Client: The target is a blue (type 1) copper domain-containing protein from Actinomycetes.

Target sequence: MALAAGAGVIMLAACGSTGSAGPAASGGTPAGSMPGMHMPKAAAQPGKAVAANTVAIKNFAFAPAAVTVRVGTTVTWTNTDEEPHTVSATSGPFHSGALINGATYRYTFTKPGQYQYLCTIHPFMHGNVVVTQ

Starting binder: DDEEEYYRLLEELFKKYPDEVKEKYLEAKRKGLSYVNAYAEFIKEKFKEENPEAAPKYLPESDAGYRRFYRILRKLRKKYI

Predicted starting complex, target first:
């Protein structure tokens, strides 16, 4: 039975987020690079980052787990799992709140650096955005 | 194979403790994201209690182990809850 997700009408909390969460997708197509790169806990491997501005959330993972973009790029996350997930910087400015199935979150990176993030519901799910230039 | 065995051992918990498992899941749904891990931790504790010799092999520790655990929980929830 489809459980009445009591959170289905809950506004996603945008605590400190500069991005938006929603069912909209925008921006470019991923490079088709190798999703499923496993990142060590908390530590990113920047040399494995894929040039892409879209990340799928599926099977309790971020795919690709590491992406690289230039300053000014908007990255779009889309949750394709039935379970809710979040995109939350471990030490940075973006926090999506809960993303239900089909929801998207977008964030525009304005400063170079490495941005580690995780799902706060499933903290074993890690990702990294490397922002160059 | 190991995933089939793990599924069957977890499934026995859903069969043996159906009311407790369902209540923990429903509490997680009512209480929201901050309670989701309590459901998973309850299942892990019951697994360890009921299967102490298998627990070192199957209890999740790595990212891949947690992905497997949550995938199996998804299947069992759909079947039993």
């Amino acid at each position: 039975m489809a459980l009445a997700a009591g959170a289905g009408v809950i506004m996603l909390a945008a605590c400190g987020s500069t991005g938006s969460a929603g069912p909209a997708a925008s921006g470019g197509t991923p490079a088709g690079s190798m999703p499923g790169m496993h990142m060590p806990k908390a530590a990113a491997q920047p040399g494995k980052a894929v040039a892409a501005n879209t990340v799928a959330i599926k099977n309790f993972a971020f795919a690709p787990a590491a992406v690289t973009v230039r300053v000014g790029t908007t990255v779009t996350w889309t949750n394709t799992d039935e379970e809710p997930h979040t995109v939350s910087a471990t030490s940075g400015p973006f926090h999506s709140g809960a993303l239900i199935n089909g929801a998207t979150y977008r964030y525009t990176f304005t400063k170079p650096g490495q941005y580690q993030y995780l799902c706060t519901i499933h903290p074993f799910m890690h990702g990294n955005v490397v922002v160059t230039q | 194979d190991d995933e089939e065995e793990y599924y069957r051992l977890l499934e026995e918990l859903f069969k043996k403790y159906p009311d407790e498992v369902k209540e923990k899941y429903l509490e997680a749904k009512r209480k929201g994201l901050s309670y989701v891990n309590a459901y998973a931790e309850f299942i892990k504790e019951k697994f360890k209690e009921e299967n102490p010799e298998a627990a070192p092999k199957y209890l999740p520790e790595s990212d891949a182990g947690y992905r497997r655990f949550y995938r199996i929980l998804r299947k069992l929830r759909k079947k039993y809850i």

Consultant: Every structure, and every gain, loss or tie in binding, is a computational estimate rather than a measurement.

Client: The first round changes the binder's V to T at position 36 and Y to E at position 66. Is that a predicted improvement?

Consultant: Yes, an improvement, and it becomes the parent sequence. On helix 3, V36 touches target I121; in the shifted pose, T36 meets target F60 and hydrogen-bonds to E83, which valine's side chain cannot do. On helix 4, E66 keeps tyrosine's contact with target F124. Binder S34 and Y35 also gain hydrogen bonds, so the benefit may be distributed.

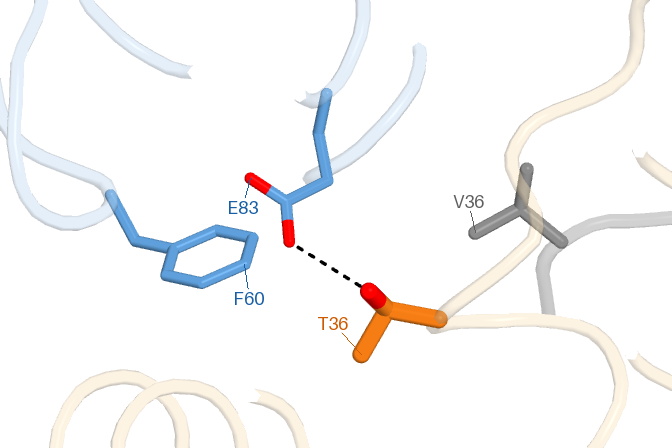
V to T at position 36 near target F60 and E83, with old side chains gray, new ones orange and target residues blue. In every panel, a dashed line is a polar contact in that particular model; the text goes by what most predictions agree on, which may be fewer bonds.

Client: Does predicted affinity improve with G to D at position 32, T to N at 36, R to E at 71 and R to L at 74?

Consultant: No, it drops sharply, and no reliable pose emerges. In the parent, R71 hydrogen-bonds to target N59's backbone, while R74 forms salt bridges with target D81 and E83. Removing positive charge and adding acids near that acidic loop plausibly hurts.

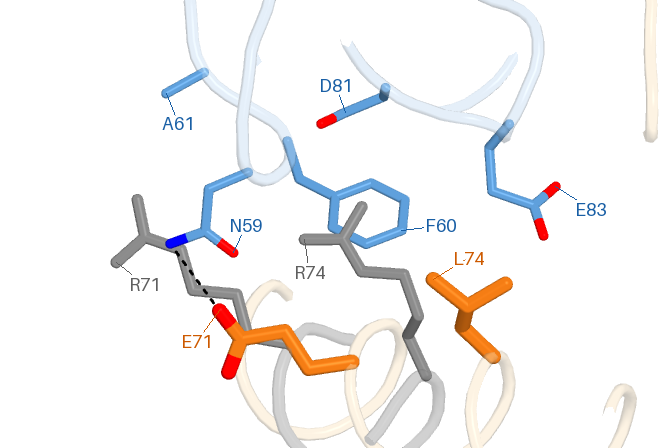
R to L at position 74 and R to E at 71, near target N59, D81 and E83.

Client: True or false: Y to G at position 35, T to I at 36, R to I at 67 and F to R at 69 would cost binding.

Consultant: False; predicted binding rises, and all four carry forward. I36 keeps the contact with target F60, and I67 that with F124, though arginine's contacts with F60 go. G35 gives up target E82 and E83, and position 69 has no steady contact either way. Isoleucines may suit these aromatic rings well enough to offset the lost hydrogen bonds.

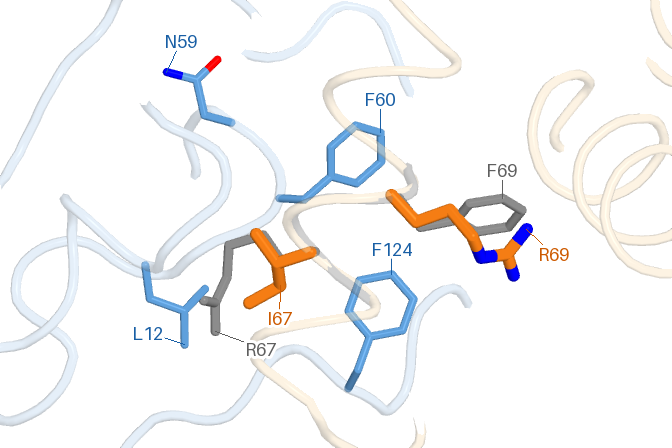
R to I at position 67 and F to R at 69, with target F60 and F124.

Client: Do Y to F at position 7 and R to E at 68 favor binding or disfavor it?

Consultant: They disfavor it in the prediction. Neither position steadily touches the target before or after, so the cause is unclear. The pose moves, however: binder I36 trades target F60 for P84 and I121, and binder N37 loses its hydrogen bond to target H122.

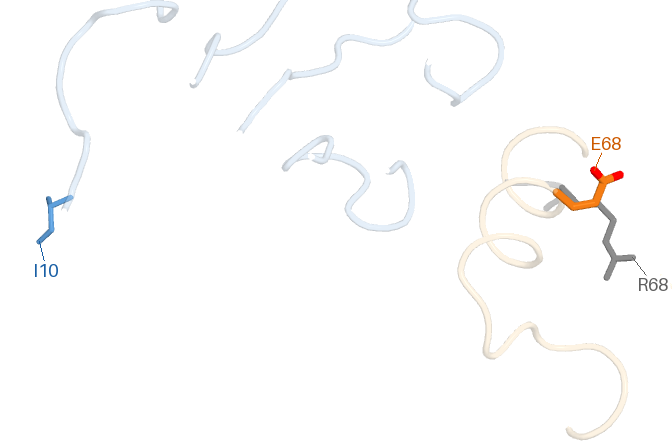
R to E at position 68, with target I10.

Client: Do S to L at position 34, I to V at 36, D to Y at 63 and R to I at 68 improve on the parent sequence?

Consultant: No, a large predicted step backward. V36 still meets target F60, and Y63, like aspartate, touches target F124 and hydrogen-bonds to H126. L34 only grazes the target, and I68 makes no steady contact. These contacts leave the drop unexplained.

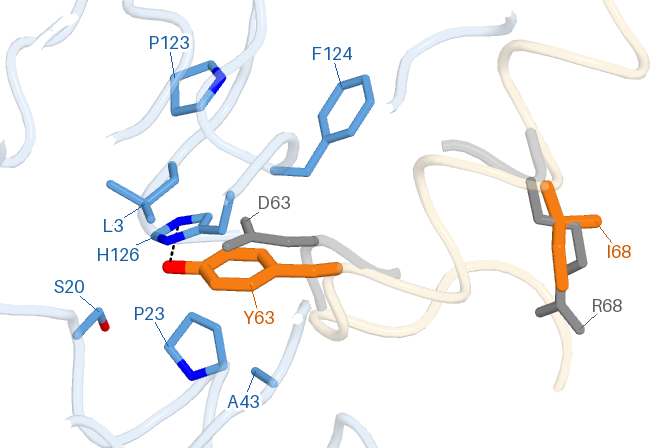
D to Y at position 63 and R to I at 68, with target F124 and H126.

Client: Does affinity improve with N to H at position 37 and D to L at 63?

Consultant: No, predicted affinity falls steeply, with no dependable pose. The parent's N37 hydrogen-bonds to target H122 and the I121 backbone, and its D63 to target H126. Leucine's side chain cannot hydrogen-bond, and histidine may not fit where asparagine does.

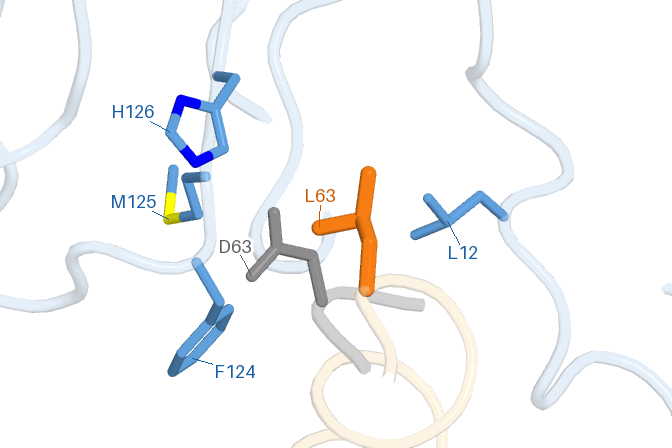
D to L at position 63, near target F124 and H126.

Client: True or false: R to Y at position 74 and I to L at 81 would cost binding.

Consultant: True, some predicted binding is lost. Y74 still touches target F60 and hydrogen-bonds to the E82 backbone, but forfeits arginine's bond to target N59 and salt bridges with D81 and E83. Binder position 81 has no steady contact either way, so the missing charge is the likelier cause.

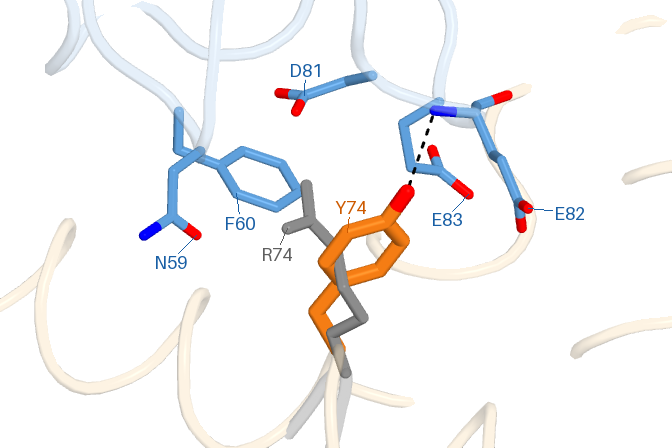
R to Y at position 74, near target F60, D81, E82 and E83.

Client: Is binding favored by N to D at position 37, Y to E at 70, R to Y at 71 and K to P at 75?

Consultant: It is strongly disfavored in the model, which yields no trustworthy pose. Y70 normally lies against target F60, H122 and F124, a ring-rich surface ill suited to glutamate. D37 lacks asparagine's hydrogen-bond donor, and proline may distort helix 4. Any could contribute.

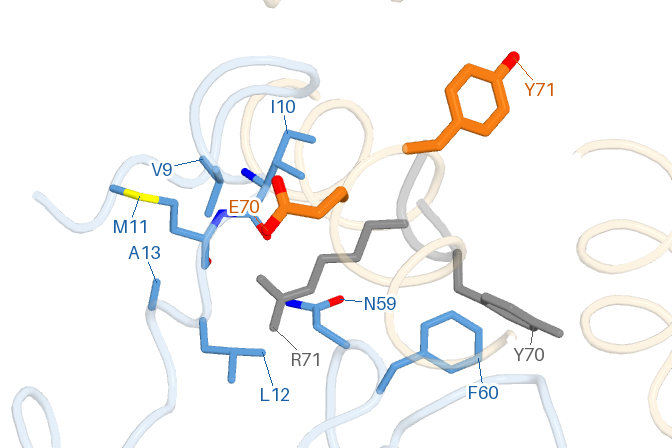
R to Y at position 71 and Y to E at 70, near target N59 and F60.

Client: Are E to Q at position 3, S to A at 34, N to S at 37 and R to Y at 71 an improvement?

Consultant: No, a major predicted setback. A34 gains target P84, and Y71 reaches target M37, M39 and P40, but loses the bond to N59's backbone. The shorter S37 loses both of asparagine's hydrogen bonds, and position 3 has no steady contact. New packing apparently cannot repay those bonds.

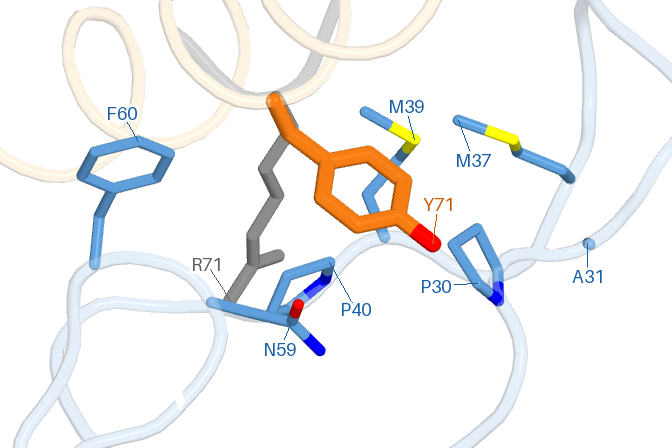
R to Y at position 71, with target M37, M39, P40 and N59.

Client: Does affinity improve with I to P at position 67 and R to L at 68?

Consultant: No, predicted affinity is about steady, so the parent sequence stays. P67 keeps target F124 and adds F60, while position 68 remains uninvolved. Binder R71 loses its bond to target N59's backbone, perhaps cancelling any gain.

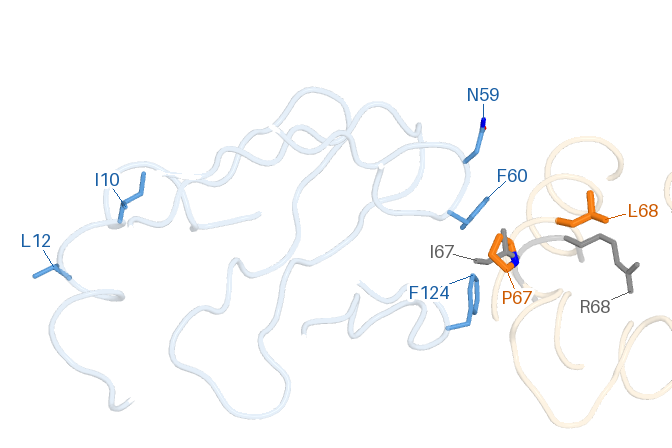
I to P at position 67 and R to L at 68, with target F60 and F124.

Client: True or false: S to A at position 34 and R to N at 71 would cost binding.

Consultant: False; the variant gains predicted binding and becomes the parent sequence. In the binder's loop, S34 only brushes target I121 and H122, whereas A34 rests against P84, a good nonpolar match. N71 preserves arginine's contact and backbone hydrogen bond with target N59, suggesting that this bond needs no long, charged side chain.

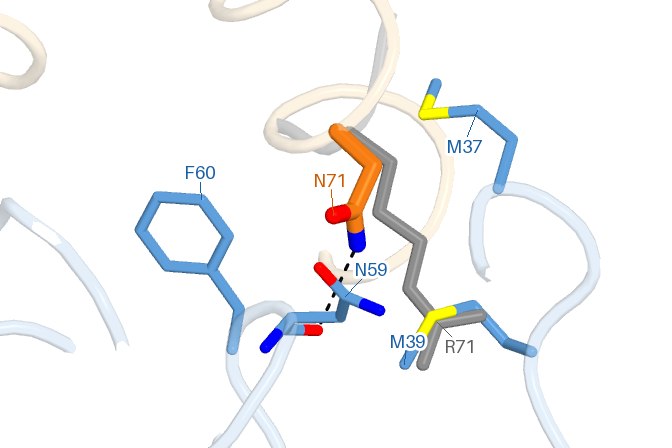
R to N at position 71, near target N59 and F60.

Client: Do I to M at position 67 and Y to I at 70 favor binding?

Consultant: They heavily disfavor predicted binding, leaving no credible pose. M67 could in principle cover target F124 as isoleucine does, but I70 lacks the broad ring that spans target F60, H122 and F124. That makes position 70 the stronger suspect.

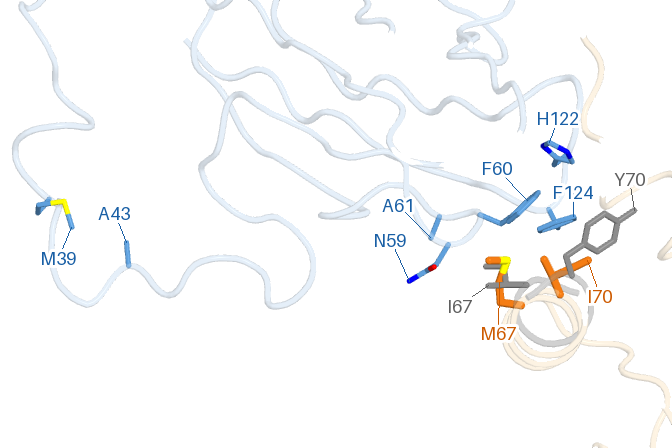
I to M at position 67 and Y to I at 70, near target F60, H122 and F124.

Client: Do I to R at position 36 and R to E at 74 beat the parent sequence?

Consultant: No, a big predicted step backward, without a reliable pose. R36 puts a charge where isoleucine meets target F60, and E74 would likely repel target D81 and E83, arginine's former partners.

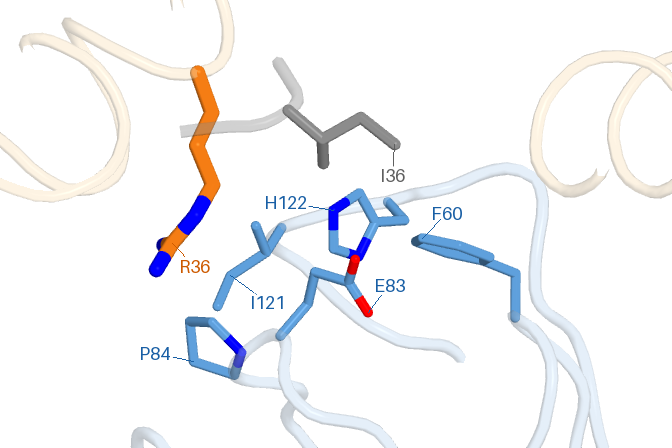
I to R at position 36, near target F60, E83 and P84.

Client: Does affinity improve with N to F at position 71 and R to Q at 77?

Consultant: No, predicted affinity drops substantially. F71 touches target M39 and N59 but cannot keep asparagine's hydrogen bond, and neutral Q77 loses the salt bridge to target E82. As the pose shifts, binder A34, I36 and K78 lose contacts too.

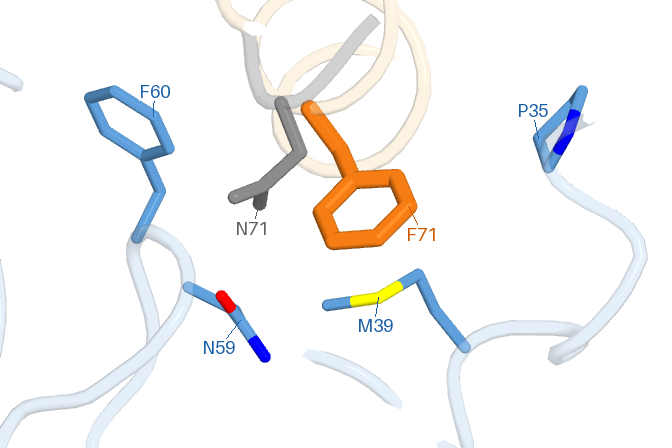
N to F at position 71, with target M39 and N59.

Client: True or false: N to K at position 37 and E to Y at 66 would cost binding.

Consultant: True, much predicted binding is lost, and the pose becomes uncertain. Both tyrosine and glutamate at 66 touch target F124 in earlier designs. Suspicion falls more on K37, probably too long to reproduce asparagine's bonds to target I121 and H122.

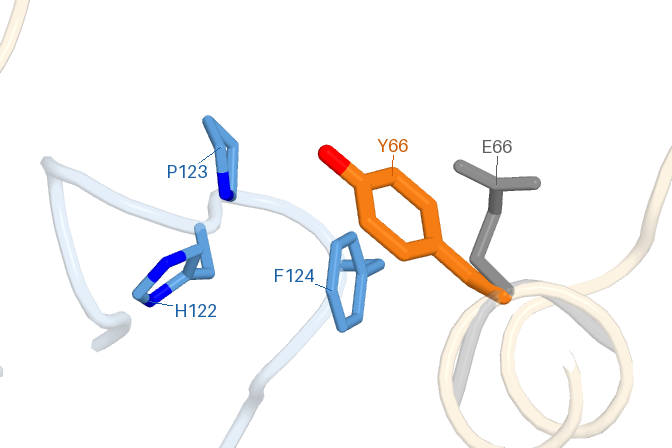
E to Y at position 66, near target H122, P123 and F124.

Client: Is binding favored by I to N at position 36, E to D at 66, I to E at 67 and Y to M at 70?

Consultant: It is greatly disfavored, by prediction. N36 moves from target F60 to P84, D66 scarcely reaches target F124, and E67 leaves F124 for F60. M70 keeps both phenylalanines but loses target H122, as does binder N37. Poorer coverage of this aromatic patch may be responsible.

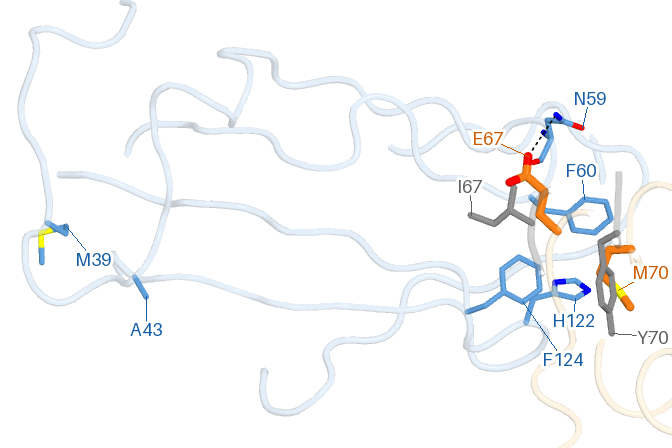
I to E at position 67 and Y to M at 70, with target F60, H122 and F124.

Client: Are I to A at position 67 and R to Q at 77 an improvement?

Consultant: No, a predicted step backward. The smaller A67 touches target F60 instead of F124, and Q77 again loses target E82. Binder A34 and I36 also lose their contacts, so the damage may extend beyond the substitutions.

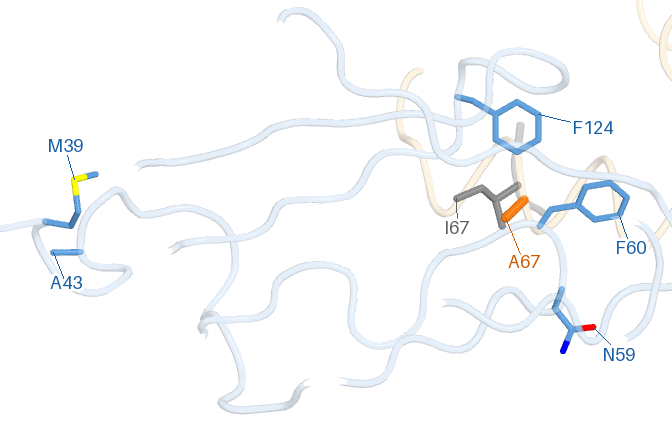
I to A at position 67, near target F60 and F124.

Client: Which design is best overall?

Consultant: The round 11 design, predicted to bind far better than the start, with a confidently modelled interface: DDEEEYYRLLEELFKKYPDEVKEKYLEAKRKGLAGINAYAEFIKEKFKEENPEAAPKYLPESDAGEIRRYNILRKLRKKYI

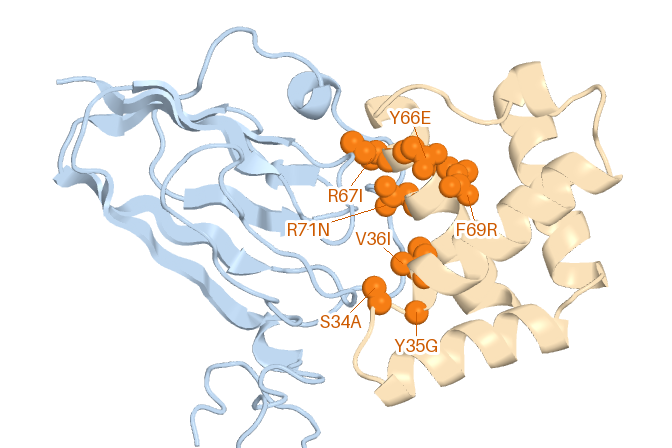
The final complex, with target pale blue, binder pale orange and side chains differing from the start as orange spheres.

Client: What does this target want from a binder?

Consultant: The predictions favor nonpolar coverage of target F60, H122 and F124, with the binder's aromatic Y70 central and I36 and I67 alongside. Small A34 meets target P84, and E66 touches F124. Around these, they favor compact hydrogen-bonding side chains: N37 for target I121 and H122, D63 for H126, and N71 for N59. Positive R74, R77 and K78 complement the target's acidic D81, E82 and E83.

Designs fare worse when they replace N37 or Y70, put aromatic rings at 71, or remove the positive charge at 74 or 77. Since substitutions always come in groups, each individual preference remains an inference.